Side-chain changes in a minibinder designed against SigY

The target was the RNA polymerase sigma factor SigY from Eubacteriales, possibly a single domain of it.

Target sequence: MNEDQLIKEAQNGNKSALNTLILNNYPILKGYVIKLTGNLDEASDVINDTVVKICVNINKYKPTGKFSTWIIAIATNVYRDSLKKRKRFVSIEGYDEASPTLIEDEVLTKMNYEEVMHILKELPYEKRTVFILKHYYNYKYEEIATILNCPIGTVRSRLHNCIKDILKKLEGGK

Starting 66-residue binder: MSKLFRALFKFFYLLLRGGDTDKAFKEFKKLFKKVLKDDDDDDDEEYIDIIIDEFEKFFKKKKKKQ

Backbone model:
Amino acid sequence: MNEDQLIKEAQNGNKSALNTLILNNYPILKGYVIKLTGNLDEASDVINDTVVKICVNINKYKPTGKFSTWIIAIATNVYRDSLKKRKRFVSIEGYDEASPTLIEDEVLTKMNYEEVMHILKELPYEKRTVFILKHYYNYKYEEIATILNCPIGTVRSRLHNCIKDILKKLEGGK
Amino acid sequence: MSKLFRALFKFFYLLLRGGDTDKAFKEFKKLFKKVLKDDDDDDDEEYIDIIIDEFEKFFKKKKKKQ
């Protein structure tokens, strides 16, 4: 059963189709949220909340694009909302810089990525999110604008400013 | 992980370690030209032009400090 058929069956109340649809898209969801949060415990919470929202809102899904894009948009909103709540409770706890998941290269490449990834984690949510969506997932500007619910010009300026901010941090050893 | 992302990480790492920035930037341009050949997305072309422009500005600024 292809993805379009699974979506239609899930929208018709087929719980087995919904479970299969979620399982098939789980690696993309997990990979995105881990990169977005930089923290495995926080990622678990965001993933779980996102899965719940997928189940609750599957009847509202309209196939105007990829289903994975819709999942990524929900996860982005869940994470953004979690940041608002955490501002009230974060006064004591520092930002957790958990090690990223090994991708495909040996230890030396892992060390190189960790140093650069630390710089990316220091970026504001808005810049870090567009960088991940563009560079890890290769979304077009229009798709990123839809995911973030912002004008396409905002996507362009955030990406541009993200590069400037990374270079600034690299310049001063800061 | 895309070829663009790998090229960006390699270049950022070389800047972080204080390596030969002239050589790194030349290799980075080669990788970006190769990415453009394999990708006909106008957004990617525009984004790559922005990246190259910012790297050129960064490189000029670094030479002035020396």
């Amino acid at each position: 059963m292809n993805e379009d058929q699974l979506i239609k069956e899930a929208q018709n109340g087929n719980k087995s189709a919904l479970n299969t649809l979620i399982l098939n898209n789980y690696p993309i969801l997990k990979g995105y949220v881990i990169k977005l949060t930089g923290n495995l415990d926080e990622a678990s919470d965001v993933i779980n909340d996102t899965v719940v929202k997928i189940c609750v809102n599957i009847n509202k899904y309209k196939p105007t694009g990829k289903f994975s894009t819709w999942i990524i948009a929900i996860a982005t909103n869940v994470y953004r909302d979690s940041l608002k709540k955490r501002k009230r409770f974060v006064s004591i706890e520092g930002y957790d810089e958990a090690s990223p998941t090994l991708i495909e290269d040996e230890v030396l490449t892992k060390m190189n990525y960790e140093e650069v990834m630390h710089i990316l984690k220091e970026l504001p949510y808005e810049k870090r999110t567009v960088f991940i969506l563009k560079h890890y997932y290769n979304y077009k500007y229009e798709e990123i604008a839809t995911i973030l619910n912002c004008p396409i010009g905002t996507v362009r300026s955030r990406l541009h400013n993200c590069i400037k901010d990374i270079l600034k941090k690299l310049e001063g050893g800061k | 992980m895309s070829k663009l992302f790998r090229a960006l990480f390699k270049f950022f790492y070389l800047l972080l370690r204080g390596g030969d920035t002239d050589k790194a930037f030349k290799e980075f341009k080669k990788l970006f030209k190769k990415v453009l050949k394999d990708d006909d997305d106008d957004d990617d072309e525009e984004y790559i032009d922005i990246i190259i422009d910012e790297f050129e500005k960064f490189f000029k600024k670094k030479k002035k400090k020396q």

All structures and effects below came from computational prediction rather than measurement.

Step 1 made F9M and K10D in the starting binder, the first template (the best design so far). F9 had rested against target Y113 and V116, while K10 had no stable contact. The variant's engagement with the target likely intensified. M9 kept both partners and reached target M117 and L120, and D10 hydrogen-bonded to Y113. Either the flexible methionine or the new bond could have been responsible, and both changes entered the template.

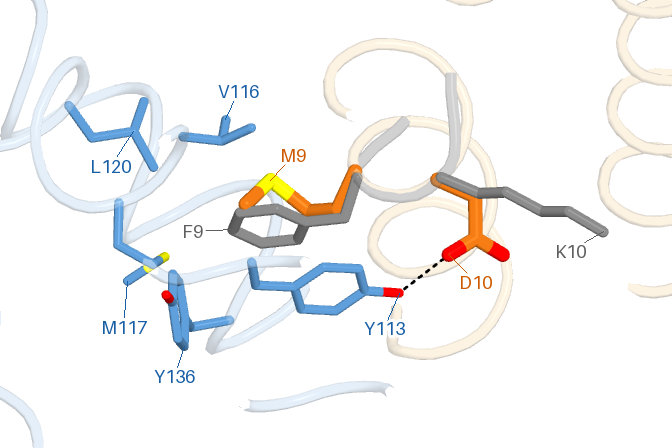
F9M and K10D near target Y113, V116, M117 and L120, with old side chains in gray, new ones in orange and target residues in blue. The close-ups each come from a single predicted structure, whose polar contacts are dashed; the discussion ignores those that don't recur across predictions.

Step 2 made D43N, where the aspartate had lain against target Y141. Applied to this binder, the change was predicted to be neutral for binding. N43 kept that contact and hydrogen-bonded to target R156, suggesting that a negative charge was dispensable here. The template retained D43.

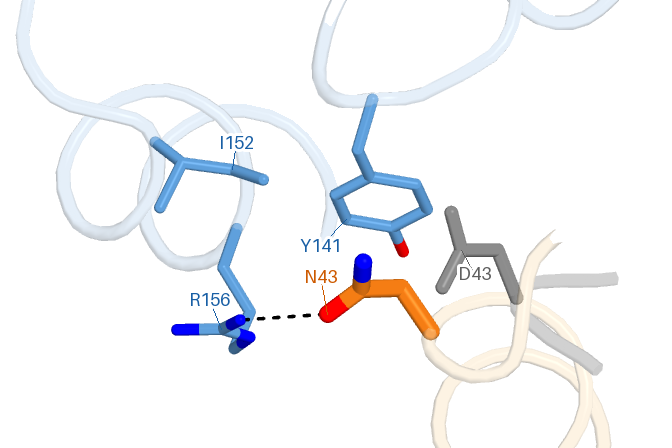
D43N beside target Y141 and R156.

Step 3 combined F5W and F12Y. F5 had touched target F131, H135 and Y136, and F12 had nestled among target V116, I166, L167 and L170. In the model, the pair seemed unfavorable to binding and was dropped. W5 touched only V116 and F131, and Y12 only L170. A hydroxyl may have suited that hydrophobic patch poorly, although the two effects were not separated.

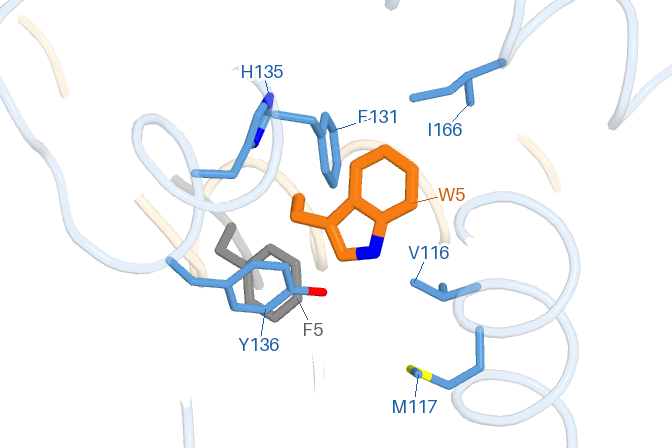
F5W near target V116, F131, H135 and Y136.

Step 4 made F12H, D44N and E54K. Besides F12's hydrophobic contacts, this involved D44's salt bridge to target K134 and E54's contacts with target H160, I163 and K164, including a hydrogen bond to H160. Judged against the template, the set greatly diminished predicted binding and was discarded. The binder could not be placed reliably. A more polar residue 12, a lost salt bridge and a lysine facing K164 were all plausible causes.

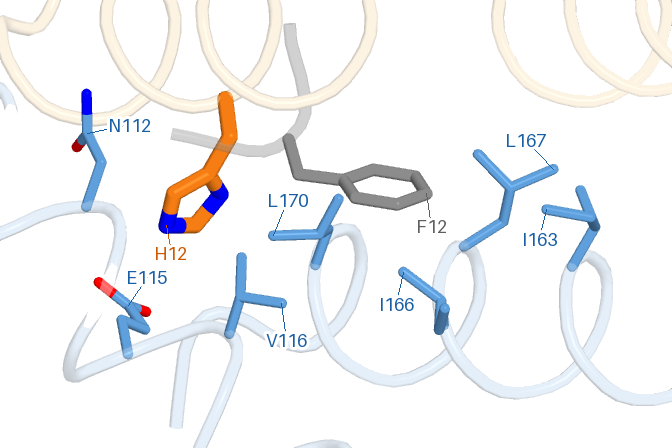
F12H among target V116, I166, L167 and L170.

Step 5 paired L4F with L8V. L4 had touched target H135, and L8 target F131 and I163. The computed consequence was weakened binding, so both leucines stayed. F4 and V8 each touched H135, and binder D10 lost its bond to target Y113. Valine may have been too short to reach leucine's hydrophobic partners.

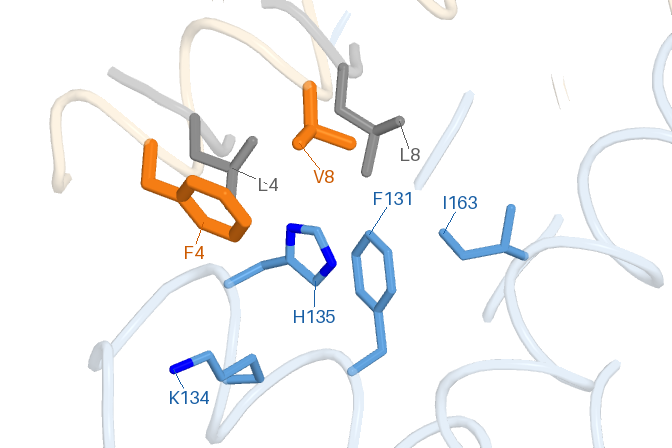
L4F and L8V near target F131, H135 and I163.

Step 6 made Y47D. The tyrosine had contacted target K134, H135, L159 and I163 and hydrogen-bonded to H135. The variant's engagement with the target likely faded sharply, and Y47 was kept. No dependable binding position emerged, probably because a short, charged side chain could not replace the ring's broad packing.

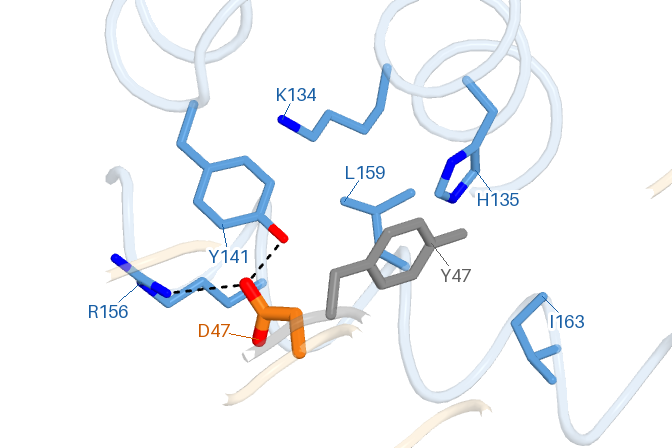
Y47D near target K134, H135, L159 and I163.

Step 7 returned to the aspartate beside target Y141 with D43K. This change was predicted to be detrimental to binding and was not adopted. The binder's placement became uncertain. Since asparagine had been tolerated, lysine's length or its positive charge near target R156 was the likelier problem.

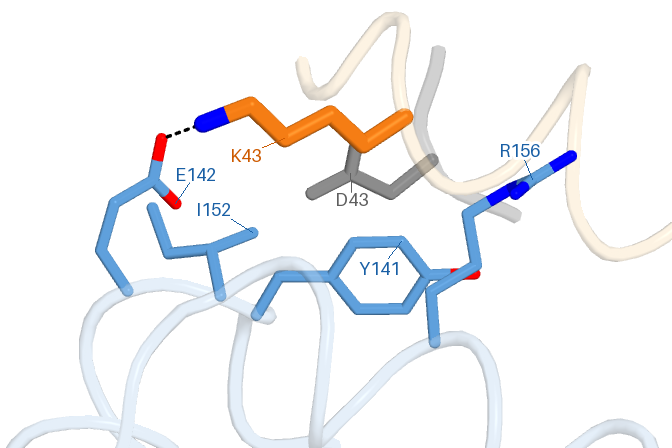
D43K near target Y141, E142 and R156.

Step 8 made L15K, replacing a leucine that had leaned on target L170. Placed in the template, it seemed unfavorable to modelled binding, and L15 remained. The prediction gave no trustworthy arrangement of the complex. A charged group was presumably a poor partner for the target's leucine.

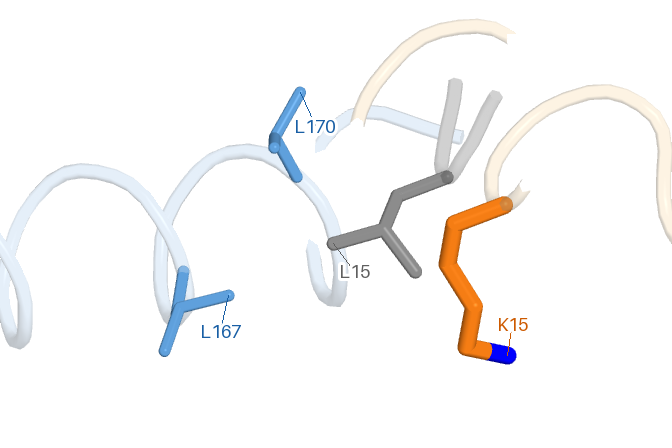
L15K beside target L167 and L170.

Step 9 combined L4K and D10I, at residues that had respectively touched target H135 and hydrogen-bonded to target Y113. Relative to the template, the pair diminished predicted binding and was set aside. With the complex poorly defined, the loss could have reflected the new charge near H135, isoleucine's inability to make that hydrogen bond, or both.

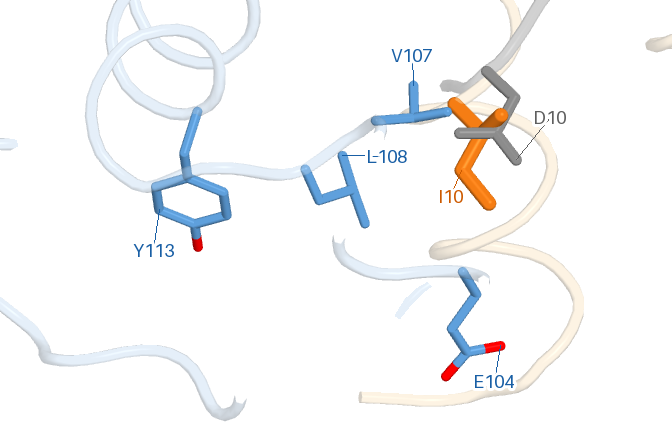
D10I near target V107, L108 and Y113.

Step 10 made R6L, where the arginine had hydrogen-bonded through its backbone to target Y113. The predicted consequence was preserved binding. L6 kept the bond, which did not require arginine's side chain, and also touched target V107. The template was unchanged.

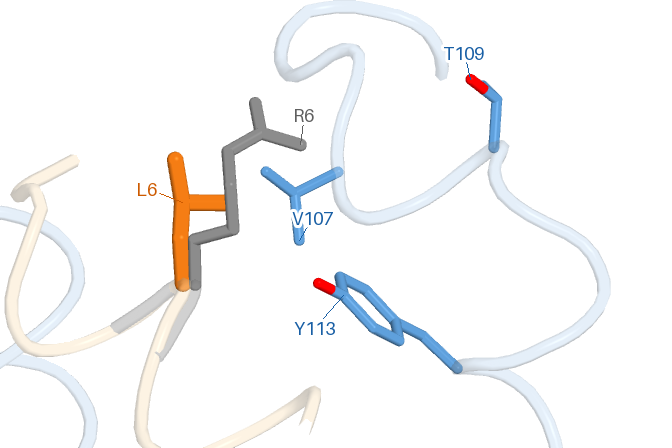
R6L near target V107, T109 and Y113.

Step 11 made R6N at the same backbone contact. This variant's engagement with the target likely faded, and R6 stayed. N6 kept the backbone bond and added packing and another hydrogen bond to target Y113, but binder D10 lost its own bond there. Asparagine may have competed with D10, or supported the helix less well than arginine or leucine.

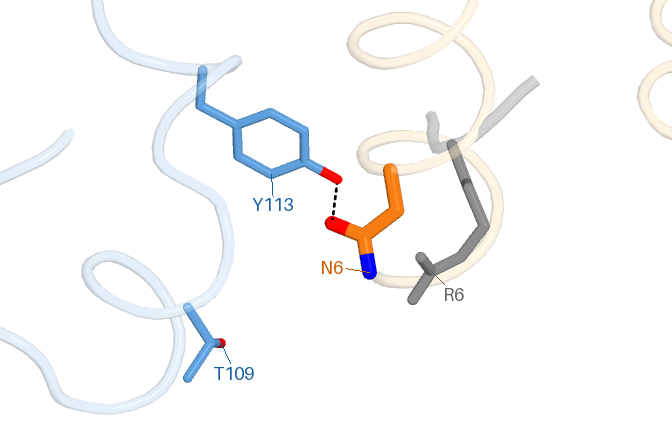
R6N beside target T109 and Y113.

Step 12 paired E46S with F58Y. E46 had formed a salt bridge with target R156, and F58 had lain against target L167 and E171. Together they were predicted to be detrimental to binding and were not kept. The binder's position was left in doubt, so the lost charge pair and the added hydroxyl both remained possible causes.

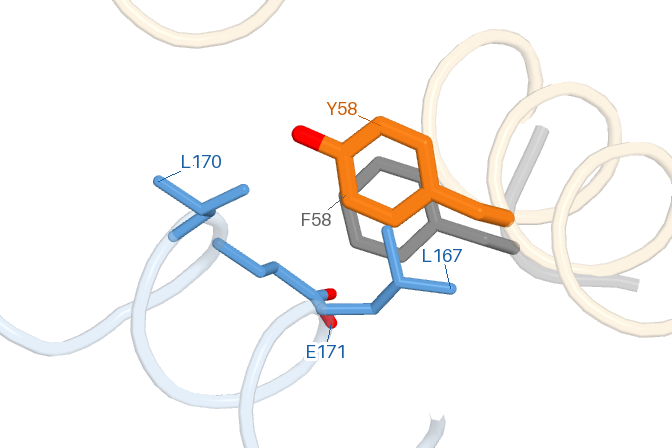
F58Y near target L167, L170 and E171.

Step 13 made F12D alone, at the ring that contacted target V116, I166, L167 and L170. It seemed strongly unfavorable to computed binding and was rejected. No credible docking was obtained. Burying a carboxylate among these side chains would be costly, which suggested that position 12 needed a nonpolar residue.

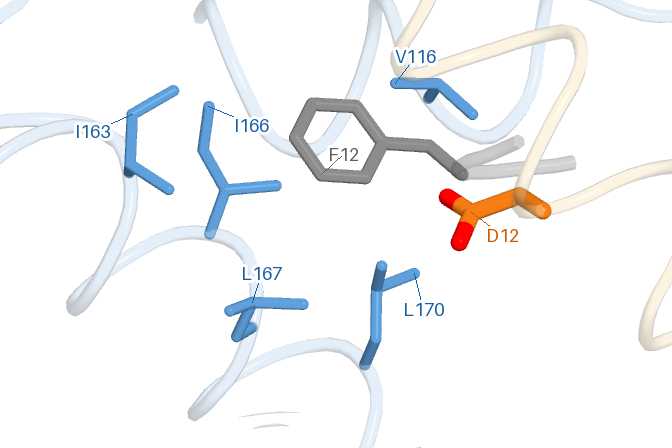
F12D laid onto the earlier design's pose, among target V116, I166, L167 and L170.

Step 14 made I50F, where the isoleucine had touched only target H160. Judged against the template, it conferred improved predicted binding and was carried forward. F50 spanned target H160, I163 and K164. Binder E54 gave up its contacts with H160 and I163, while binder E46 gained a hydrogen bond to H160. The larger ring probably covered this stretch of helix more completely.

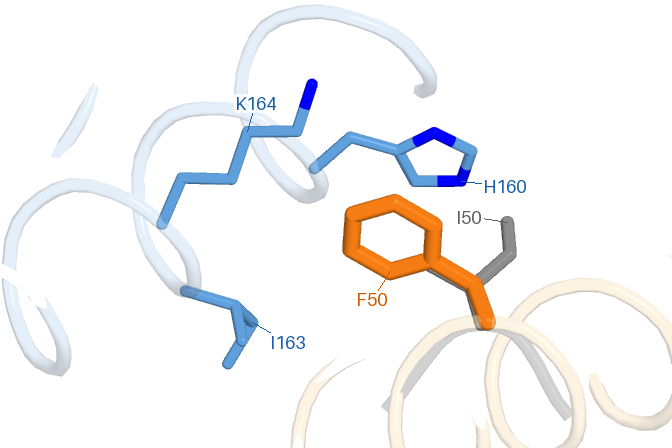
I50F against target H160, I163 and K164.

Step 15 combined F12I, F50N and K65H, replacing the rings at target V116, I166, L167 and L170 and at H160, I163 and K164, along with a salt bridge to target E171. The expected consequence was greatly weakened binding, and the template stood. I12 lost L167, N50 touched only H160, and H65 found no lasting partner. Reduced hydrophobic coverage was a likely cause, though no change was isolated.

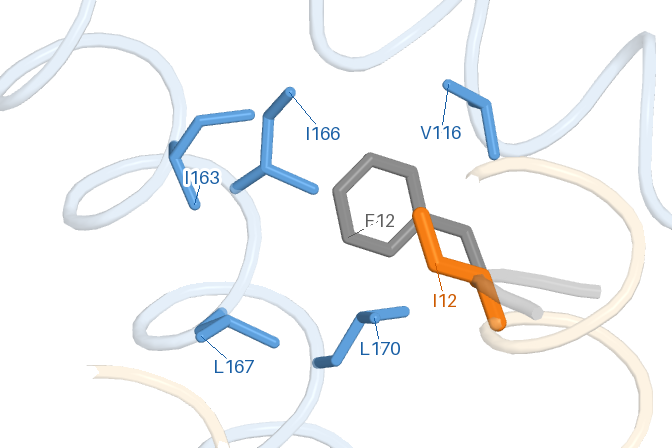
F12I among target V116, I166, L167 and L170.

Step 16 made F5W, F12L and K65R. F5 had touched target F131, H135 and Y136, F12 its hydrophobic patch, and K65 target E171. The variant's engagement with the target likely remained steady, and it was not adopted. W5 added target Y113 and I132, L12 retained only V116, and R65 kept the salt bridge. Gains at position 5 may have offset losses at 12, and tryptophan alone seemed an unlikely explanation for step 3.

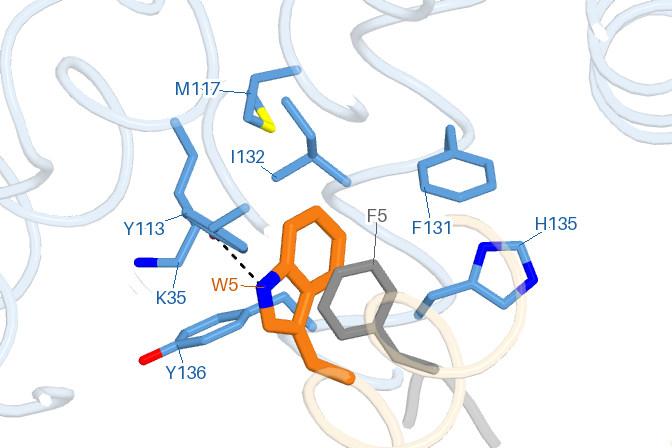
F5W near target Y113, F131, I132, H135 and Y136.

Step 17 made M9L, Y13E and L16A. M9 had contacted target Y113 and V116, Y13 target N112, and L16 target E115 and L170. The set was predicted to be beneficial for binding and became the template. L9 lay against Y113, F131, H135 and Y136, while A16 kept only E115. E13 touched Y113 and E115 and hydrogen-bonded to the backbone of target E114, E115 and V116. A carboxylate is well suited to exposed amides at the start of a helix, so such capping may have helped, but the three changes shared the credit.

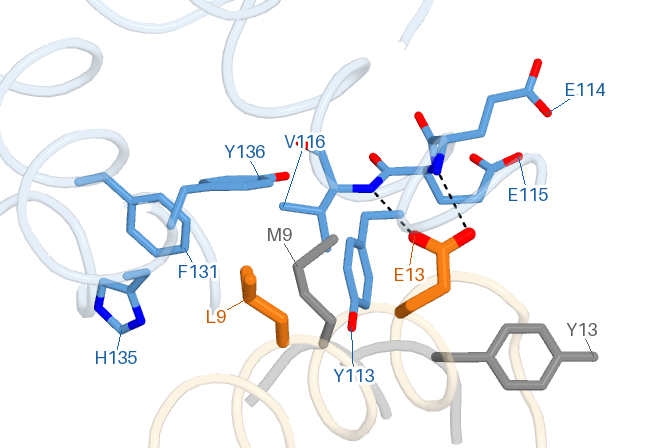
M9L and Y13E near target Y113, E114, E115, V116, F131, H135 and Y136.

Step 18 paired A16V with F58M. A16 had touched target E115, and F58 target L167, L170 and E171. The pair seemed unfavorable to predicted binding and was dropped. The binder shifted, V16 met L170 instead of E115, M58 lost L170, and binder L9 parted from target F131 and H135. Either the branched valine or the loss of the ring could have disturbed the fit.

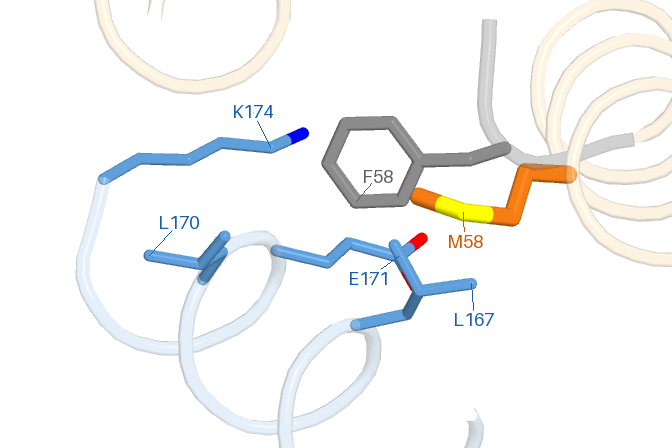
F58M near target L167, L170 and E171.

The best design was that of step 17, carrying F9L, K10D, Y13E, L16A and I50F. Its interface was modelled with confidence, and its predicted binding far exceeded that of the starting binder.

Final sequence: MSKLFRALLDFFELLARGGDTDKAFKEFKKLFKKVLKDDDDDDDEEYIDFIIDEFEKFFKKKKKKQ

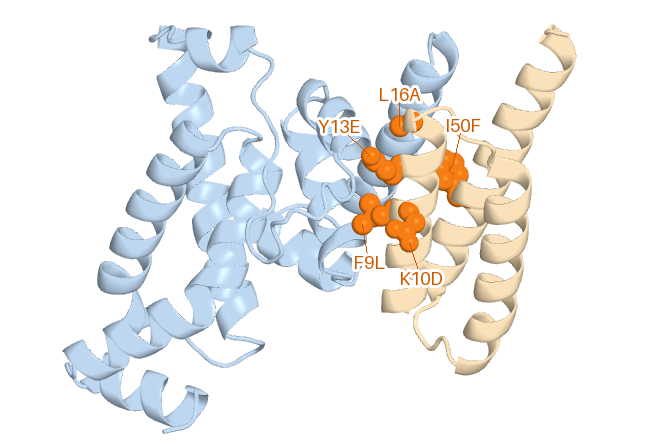
The final complex, with the target in pale blue, the binder in pale orange and side chains that differ from the start as orange spheres.

Overall, the predictions favored hydrophobic packing from two binder helices. On the first, these were L9 against target Y113, F131, H135 and Y136, F12 against F131, I163 and I166, and L15 against L170, with F5 and L8 beside H135. On the other, they favored aromatic rings: Y47 around target H135 and L159, F50 across H160 to K164 and, less certainly, F58 along L167 to E171. Acidic residues suited the edges, with D10 at target Y113, E13 at the backbone of E114 to V116, D44 at K134 and E46 near R156 and H160, although these were changed only in combinations. The predictions disfavored aspartate at binder positions 12 and 47, lysine at 15 and 43, and asparagine at 6, and more tentatively any polar residue at 12 or 50.